The target, an SRPBCC family protein from an Actinomycetes bacterium: MPELRPASHRRCRRAQRVYSGDRSTFAAPGARGFGISHLMGVAREAVTVRLPADRAFDLWTDLSRWATFIDGFARVERTDGSWPGEGAKLVWRSGPAGRGVVTERVVASEPGERFVTQVFEERLRGAQAVLFEPVDVESTRVDMELDYSLTHGGPLSGITDLLFIRRAQTDAIRRTLRRFATEAAEEARL

The starting binder, a nanobody: QVQLVETGGGLVQPGGSLRLSCAASGFTSSILEYGWARQVPGKGLEWVSYISLMGNTGYQDSVKGRFTISRDNAKSTVYLQMNSLKPEDTAVYYCATSRRFSSDLDSFSSWGQGTQVTVSS

Folding the sequences together gives this model.
Amino acid sequence: MPELRPASHRRCRRAQRVYSGDRSTFAAPGARGFGISHLMGVAREAVTVRLPADRAFDLWTDLSRWATFIDGFARVERTDGSWPGEGAKLVWRSGPAGRGVVTERVVASEPGERFVTQVFEERLRGAQAVLFEPVDVESTRVDMELDYSLTHGGPLSGITDLLFIRRAQTDAIRRTLRRFATEAAEEARL
Amino acid sequence: QVQLVETGGGLVQPGGSLRLSCAASGFTSSILEYGWARQVPGKGLEWVSYISLMGNTGYQDSVKGRFTISRDNAKSTVYLQMNSLKPEDTAVYYCATSRRFSSDLDSFSSWGQGTQVTVSS
């Protein structure tokens, strides 16, 4: 039988980090930029929080707590089903000058491991994955990733919009994660 | 957890075409991305293409315009249409899946057994 599994991650690292938040750096030298004309991208950030993974997951999926850490969250408008279970649907509203109305549908809900939703809003659609990886018995690395496409474009929607949208989404994710880390530290005292 | 089976490899002349298929089974609801990688003799493993849950795709520069990745979520199957094949495309092609949107090969949690593609006269 030929070799069936790729070798160690050292060999995989030679294959480069094709998704490392900037898809234009995919493997080939000089690949920067041309993938941007397809109006899609990935925004991601991570934080380490002082909660075990199961508790961090429970805090993340508790809608009553979202006003304290989800960037732009104003209120829940509707939910239908057993949030945060797979298939649950949520409609929420951002504050003024924000994202408008956001619809999320749970694609995967794996307690203490990951939470994945499809996200739909006026300017973009995407899938959001939140990953929980224990660092030790008391702390967890939380990665939040958004794989998105723009839903429409104006005259300046090409490369310029893509770069601004990626920056804006990354900044929103960072703010959310920083607030979540604060909430997790308060939760740990309880 | 997820098992992957590649098919569709074979011998083809330069300029020819092949279509690879990769069928996933098991815990397929965990799959956020499919990828194709290849191991060219004497060169390590390299990424070829990916497709995300929402249909976003990417390609290595050397295959862009010639290869097309697609997925059928109802069948838990990913495809790689390879056109205008060159001898440099000769490799073992692997299908892989990821539970996250990272592009690092280390983030892929399941790999197929591989299928040989040989492009020669």

The site lay mainly across the target's β-strands, where a nonpolar patch of Val116, Ala127, Ala129 and Leu131 was flanked by Glu110, Glu113 and Arg114 and by the acidic run of Asp143, Glu145 and Asp147. The binder's CDR3 set Phe101 on the two alanines and paired Arg99 and Arg100 with the acids, while CDR1 reached target Arg114 and CDR2 hydrogen-bonded to target Asp147. Numbering is sequential along each chain and follows no antibody scheme. All structures and binding outcomes here were computed, with no measurements behind them.

The first trial made the swaps S30L/G58R/S102A in the starting design, which served as the template until something bettered it. Binder Ser30 had a backbone hydrogen bond to target Arg114, Gly58 had no steady partner, and Ser102 grazed target Glu145. Introducing the three sharply decreased predicted affinity. No reliable pose emerged to show which was responsible.

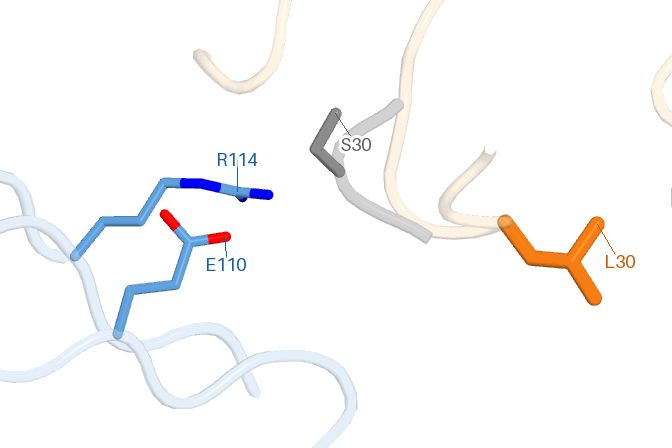
S30L laid onto the earlier pose near target Glu110 and Arg114, with the old side chain gray, the new one orange and target residues blue. Dashes in these pictures mark polar contacts in a single prediction; the text follows the consensus of the predictions, so the two can differ.

Next, E33Y/M54E replaced binder Glu33, salt-bridged to target Arg23, and binder Met54, which rested on target Arg125, Gly126 and Ala127. When the binder carried both, its modelled affinity fell. Its placement was uncertain, though losing an ion pair or burying a carboxylate could each have been costly.

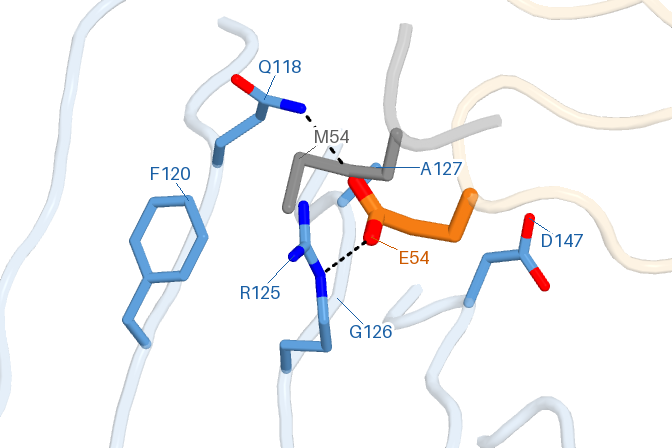
M54E beside target Arg125, Gly126 and Ala127.

In F27N/G58R, binder Phe27 had only brushed target Glu110, and Gly58 had been unengaged. With this pair, predicted affinity rose, and the variant became the template. The binder shifted, laying Arg58 against target Phe26, while Asn27 found no lasting partner. Arginine stacks well on aromatic rings, which may have helped, but neither swap was tested alone.

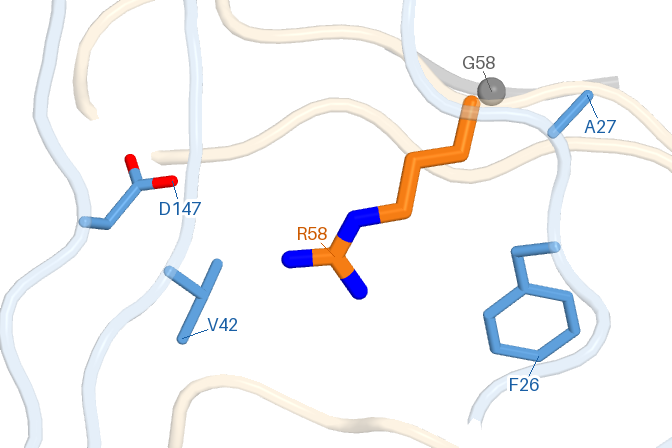
G58R with target Phe26, Ala27, Val42 and Asp147.

E33Y/L53F/L105I followed. Binder Leu53 lay against target Val107, whereas Glu33 and Leu105 of the binder now had no steady contacts. The combination was computed to be favorable for binding and was carried forward. In the adjusted pose, Phe53 stayed on target Val107, Tyr33 skimmed target Val42 and Asp147, Ile105 remained free, and Arg58 left target Phe26. A broader nonpolar side chain at 53, or one less acid near an acidic surface, might explain the gain.

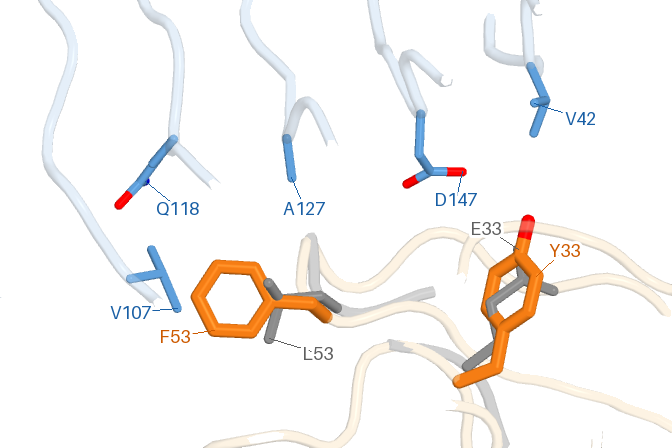
L53F and E33Y among target Val42, Val107, Gln118, Ala127 and Asp147.

L32V/Y50K shortened binder Leu32, which sat on target Val116, and put a charge in place of binder Tyr50, by then out of steady contact. The mutant's predicted binding was greatly diminished. No dependable pose was found; valine may have fallen short of the target, but the lysine could equally have been at fault.

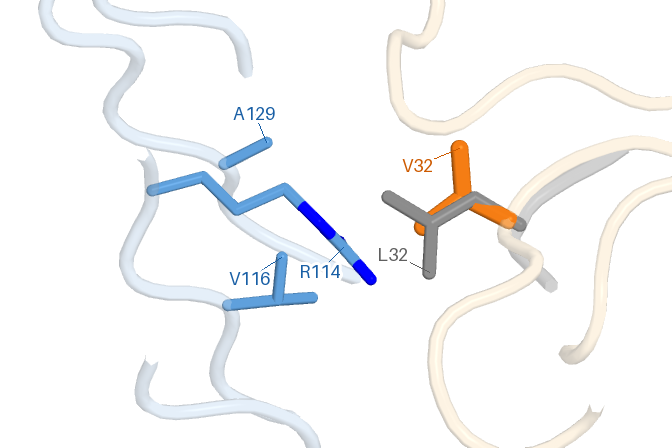
L32V near target Arg114, Val116 and Ala129.

S30L was then tried alone, at the serine whose backbone bonded to target Arg114. Introducing it greatly decreased modelled affinity. Leu30 leaned on that arginine without the hydrogen bond, and the binder moved: Leu32 came off target Val116, while Met54 met target Asp147 and Arg58 regained target Phe26. The new contacts apparently did not repay the lost ones.

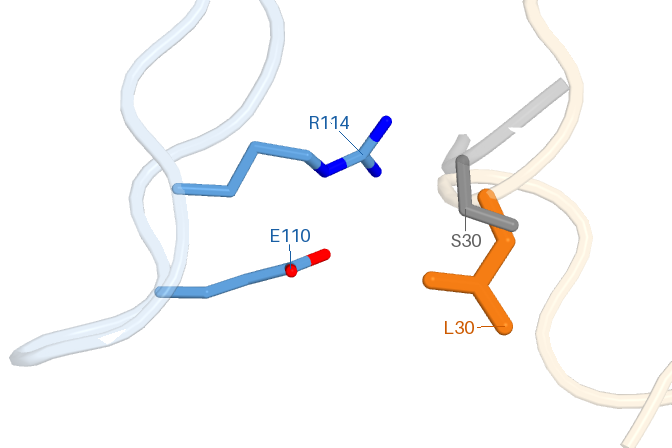
S30L by target Glu110 and Arg114, with the old binder laid onto the new pose.

N56T altered binder Asn56, which lay on target Met40 and hydrogen-bonded to target Asp147 and the backbone of target Tyr148. Once the binder carried threonine, its expected affinity fell steeply. The complex could not be modelled with confidence. A shorter, β-branched side chain probably could not span the partners that the amide had linked.

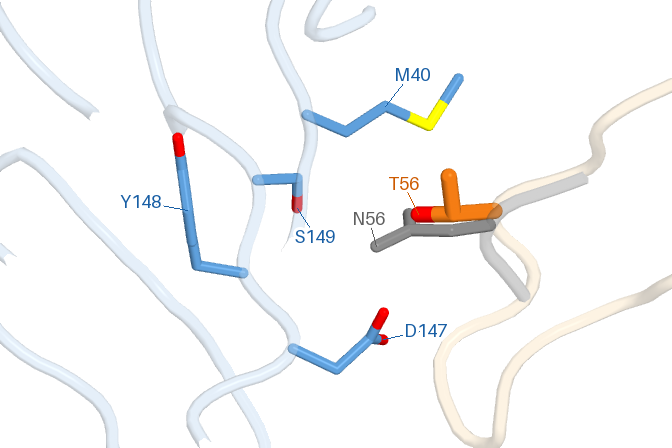
N56T laid onto the earlier pose, with target Met40, Asp147, Tyr148 and Ser149.

R58Q/R100Y exchanged two binder arginines. Arg58 was salt-bridged to target Asp147 in this template; Arg100 paired with target Asp143 and Glu145 and covered Leu131, though close to the target's like-charged Arg44. With these swaps, predicted affinity dropped a long way. The pose changed, leaving Gln58 just touching target Pro29, Tyr100 holding only target Leu131, and binder Asn56 without its bond to target Tyr148. Lost charge pairing with the acidic strand was the likely cause.

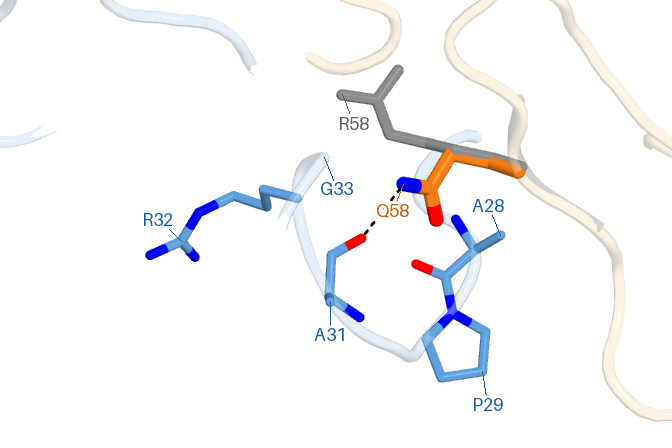
R58Q near target Pro29 and Arg32, with the old binder laid onto the new pose.

In T57A/R58D/S103G, binder Thr57 had grazed target Met40, Arg58 had paired with target Asp147, and Ser103 had been free. The set was predicted to be unfavorable for binding. Ala57 and Gly103 made no steady contact, and Asp58 scarcely reached target Arg13. The repositioned binder picked up contacts with target Glu110 and Asp147, but its Asn56 lost both hydrogen bonds and its Arg100 no longer lay against target Glu145. Repulsion between the new aspartate and the acidic strand plausibly contributed.

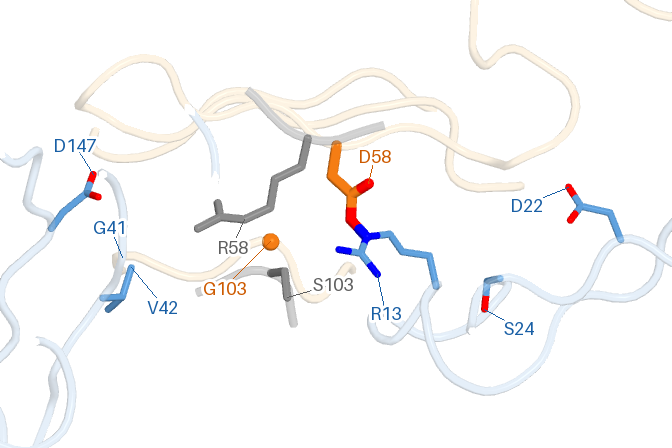
R58D and S103G with target Arg13, Asp22, Val42 and Asp147.

S30R/Y33W/D106E enlarged three binder residues: Ser30, bonded to target Arg114; Tyr33, lightly touching target Val42 and Asp147; and Asp106, salt-bridged to target Arg11. In this mutant, computed binding was much diminished. Without a trustworthy pose, the contacts offered no explanation.

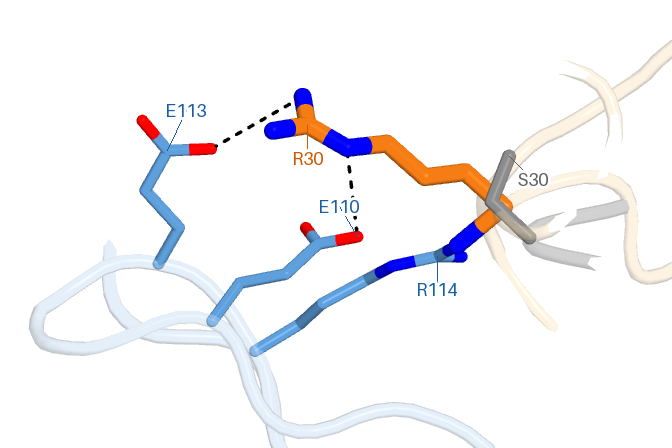
S30R beside target Glu110, Glu113 and Arg114.

S30L/T57S/S102A again changed the serine bonded to target Arg114, along with binder Thr57 and Ser102, which brushed target Met40 and Arg44 respectively. Introducing these swaps increased predicted affinity, giving a new template. The binder resettled so that Leu30 kept the backbone bond and also nestled against target Val107, Ala108 and Val116. Ser57 and Ala102 stayed marginal. Since leucine alone had fared badly on the same template, one or both companions presumably let it reach this nonpolar patch, though their contacts did not show how.

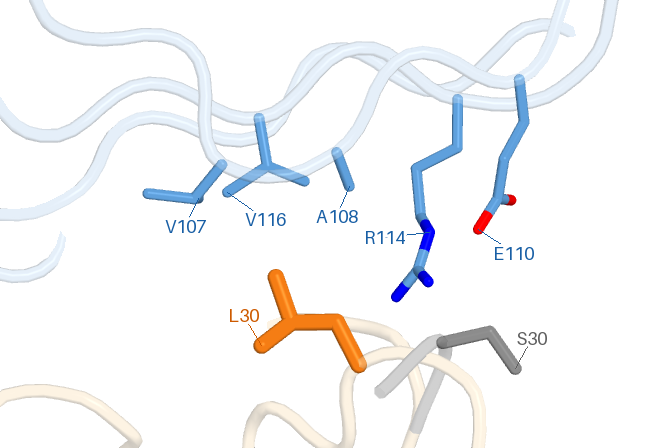
S30L with target Val107, Ala108, Arg114 and Val116.

M54E/F101L/I105L came next. Binder Met54 lay over target Gln118, Gly126 and Ala127; binder Phe101 covered target Ala127, Ala129, Glu145 and Asp147; and Ile105 just reached target Glu3. When the binder carried all three swaps, its modelled affinity plunged. No convincing pose remained. Losing the flat ring or adding an acid near the acidic strand could each have hurt.

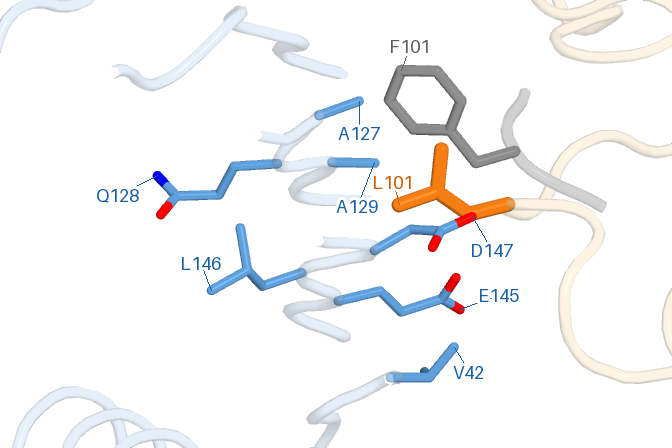
F101L among target Ala127, Ala129, Glu145 and Asp147.

L32I/I105L/D106G changed binder Leu32, seated on target Val116, and binder Ile105 and Asp106, which skimmed target Glu3 and Gln16. With these, predicted affinity fell heavily. Ile32 only grazed target Arg114, and the other two had no steady partner. As the pose moved, Phe53 gained target Ala127 but Asn56 lost its bond to target Tyr148. As with valine earlier, β-branching at 32 may have fitted poorly, although neither swap was isolated.

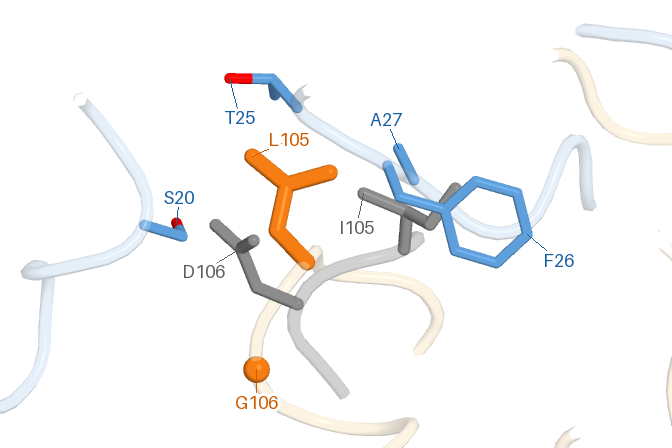
I105L and D106G near target Ser20, Thr25 and Phe26, with the old binder laid onto the new pose.

L30I/S52V/R99K involved binder Leu30 on its nonpolar patch, Ser52, hydrogen-bonded to target Asp147, and Arg99, which paired with target Glu110 and made a backbone bond to target Arg114. The trio was computed to be strongly unfavorable for binding. Ile30 kept its backbone bond but lost the patch, Val52 merely brushed target Asp147, and Lys99 only leaned on target Arg114. Binder Tyr33 and Arg58 gained bonds to target Asp147 in the altered pose, while Asn56 let go of target Tyr148. The lost packing and ion pair probably outweighed those gains.

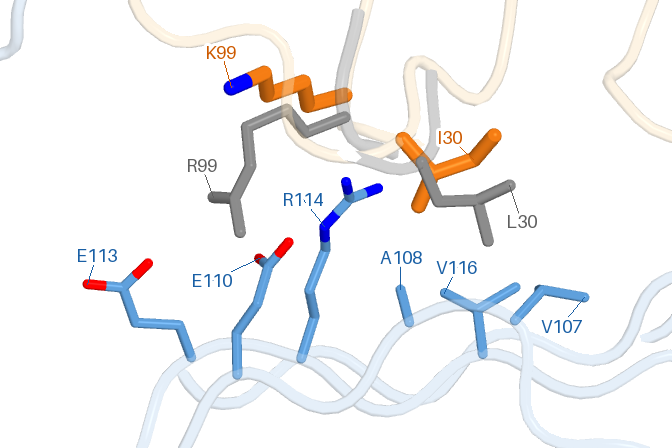
L30I and R99K with target Val107, Glu110, Arg114 and Val116.

Y34M replaced a binder tyrosine that had no steady contact with the target. The mutant's predicted binding was enhanced, and the swap was kept. Met34 made no steady contact either, but the pose shifted: binder Tyr33 settled against target Asp147 and hydrogen-bonded to it as Ser52 let go, and Phe53 reached target Ala127. The effect was presumably indirect, perhaps through repacking beneath CDR1.

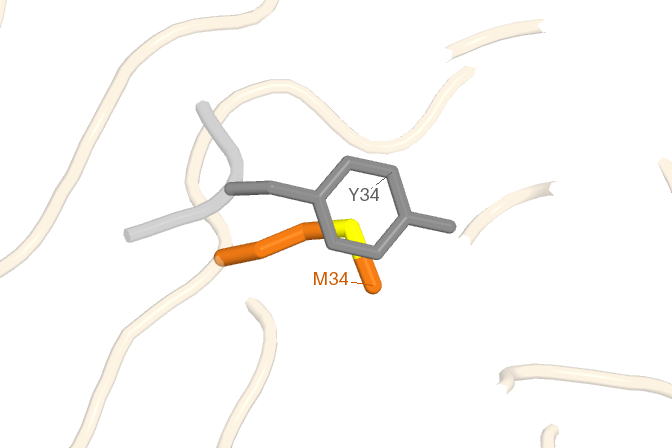
Y34M, with no target residue close enough to be drawn.

That variant was the best overall, carrying F27N/S30L/E33Y/Y34M/L53F/T57S/G58R/S102A/L105I, with a confidently modelled interface and predicted binding far better than at the start.

Its sequence: QVQLVETGGGLVQPGGSLRLSCAASGNTSLILYMGWARQVPGKGLEWVSYISFMGNSRYQDSVKGRFTISRDNAKSTVYLQMNSLKPEDTAVYYCATSRRFASDIDSFSSWGQGTQVTVSS

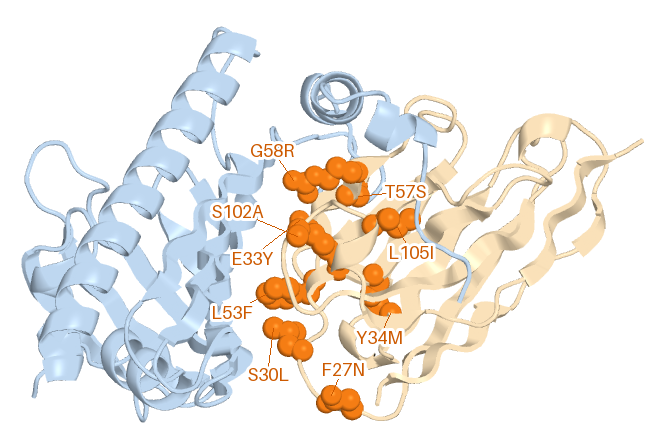
The whole final complex, with the target pale blue, the binder pale orange and side chains that differ from the start as orange spheres.

Taken together, the predictions favored a binder that covered the sheet's nonpolar patch and met its acids with arginines and hydrogen bonds. The cover came from Leu30 on target Val107, Ala108 and Val116, from Phe53 and Met54 around target Gln118 and Ala127, and from the Phe101 ring over target Ala127 and Ala129. Binder Arg58 paired with target Asp147, Arg99 with target Glu110, and Arg100 with target Asp143 and Glu145. The amide of binder Asn56, supported by a single-swap trial, linked target Asp147 and the Tyr148 backbone, and binder Tyr33 added a bond to that aspartate once methionine occupied 34.

The predictions argued against threonine at binder position 56 and, less certainly because the swaps came in groups, against acids at 54 or 58, β-branched residues at 30 or 32, a smaller side chain at 101, and giving up the interface arginines. Even leucine at 30 was favored only in a setting where it could reach the nonpolar patch while keeping its backbone bond to target Arg114.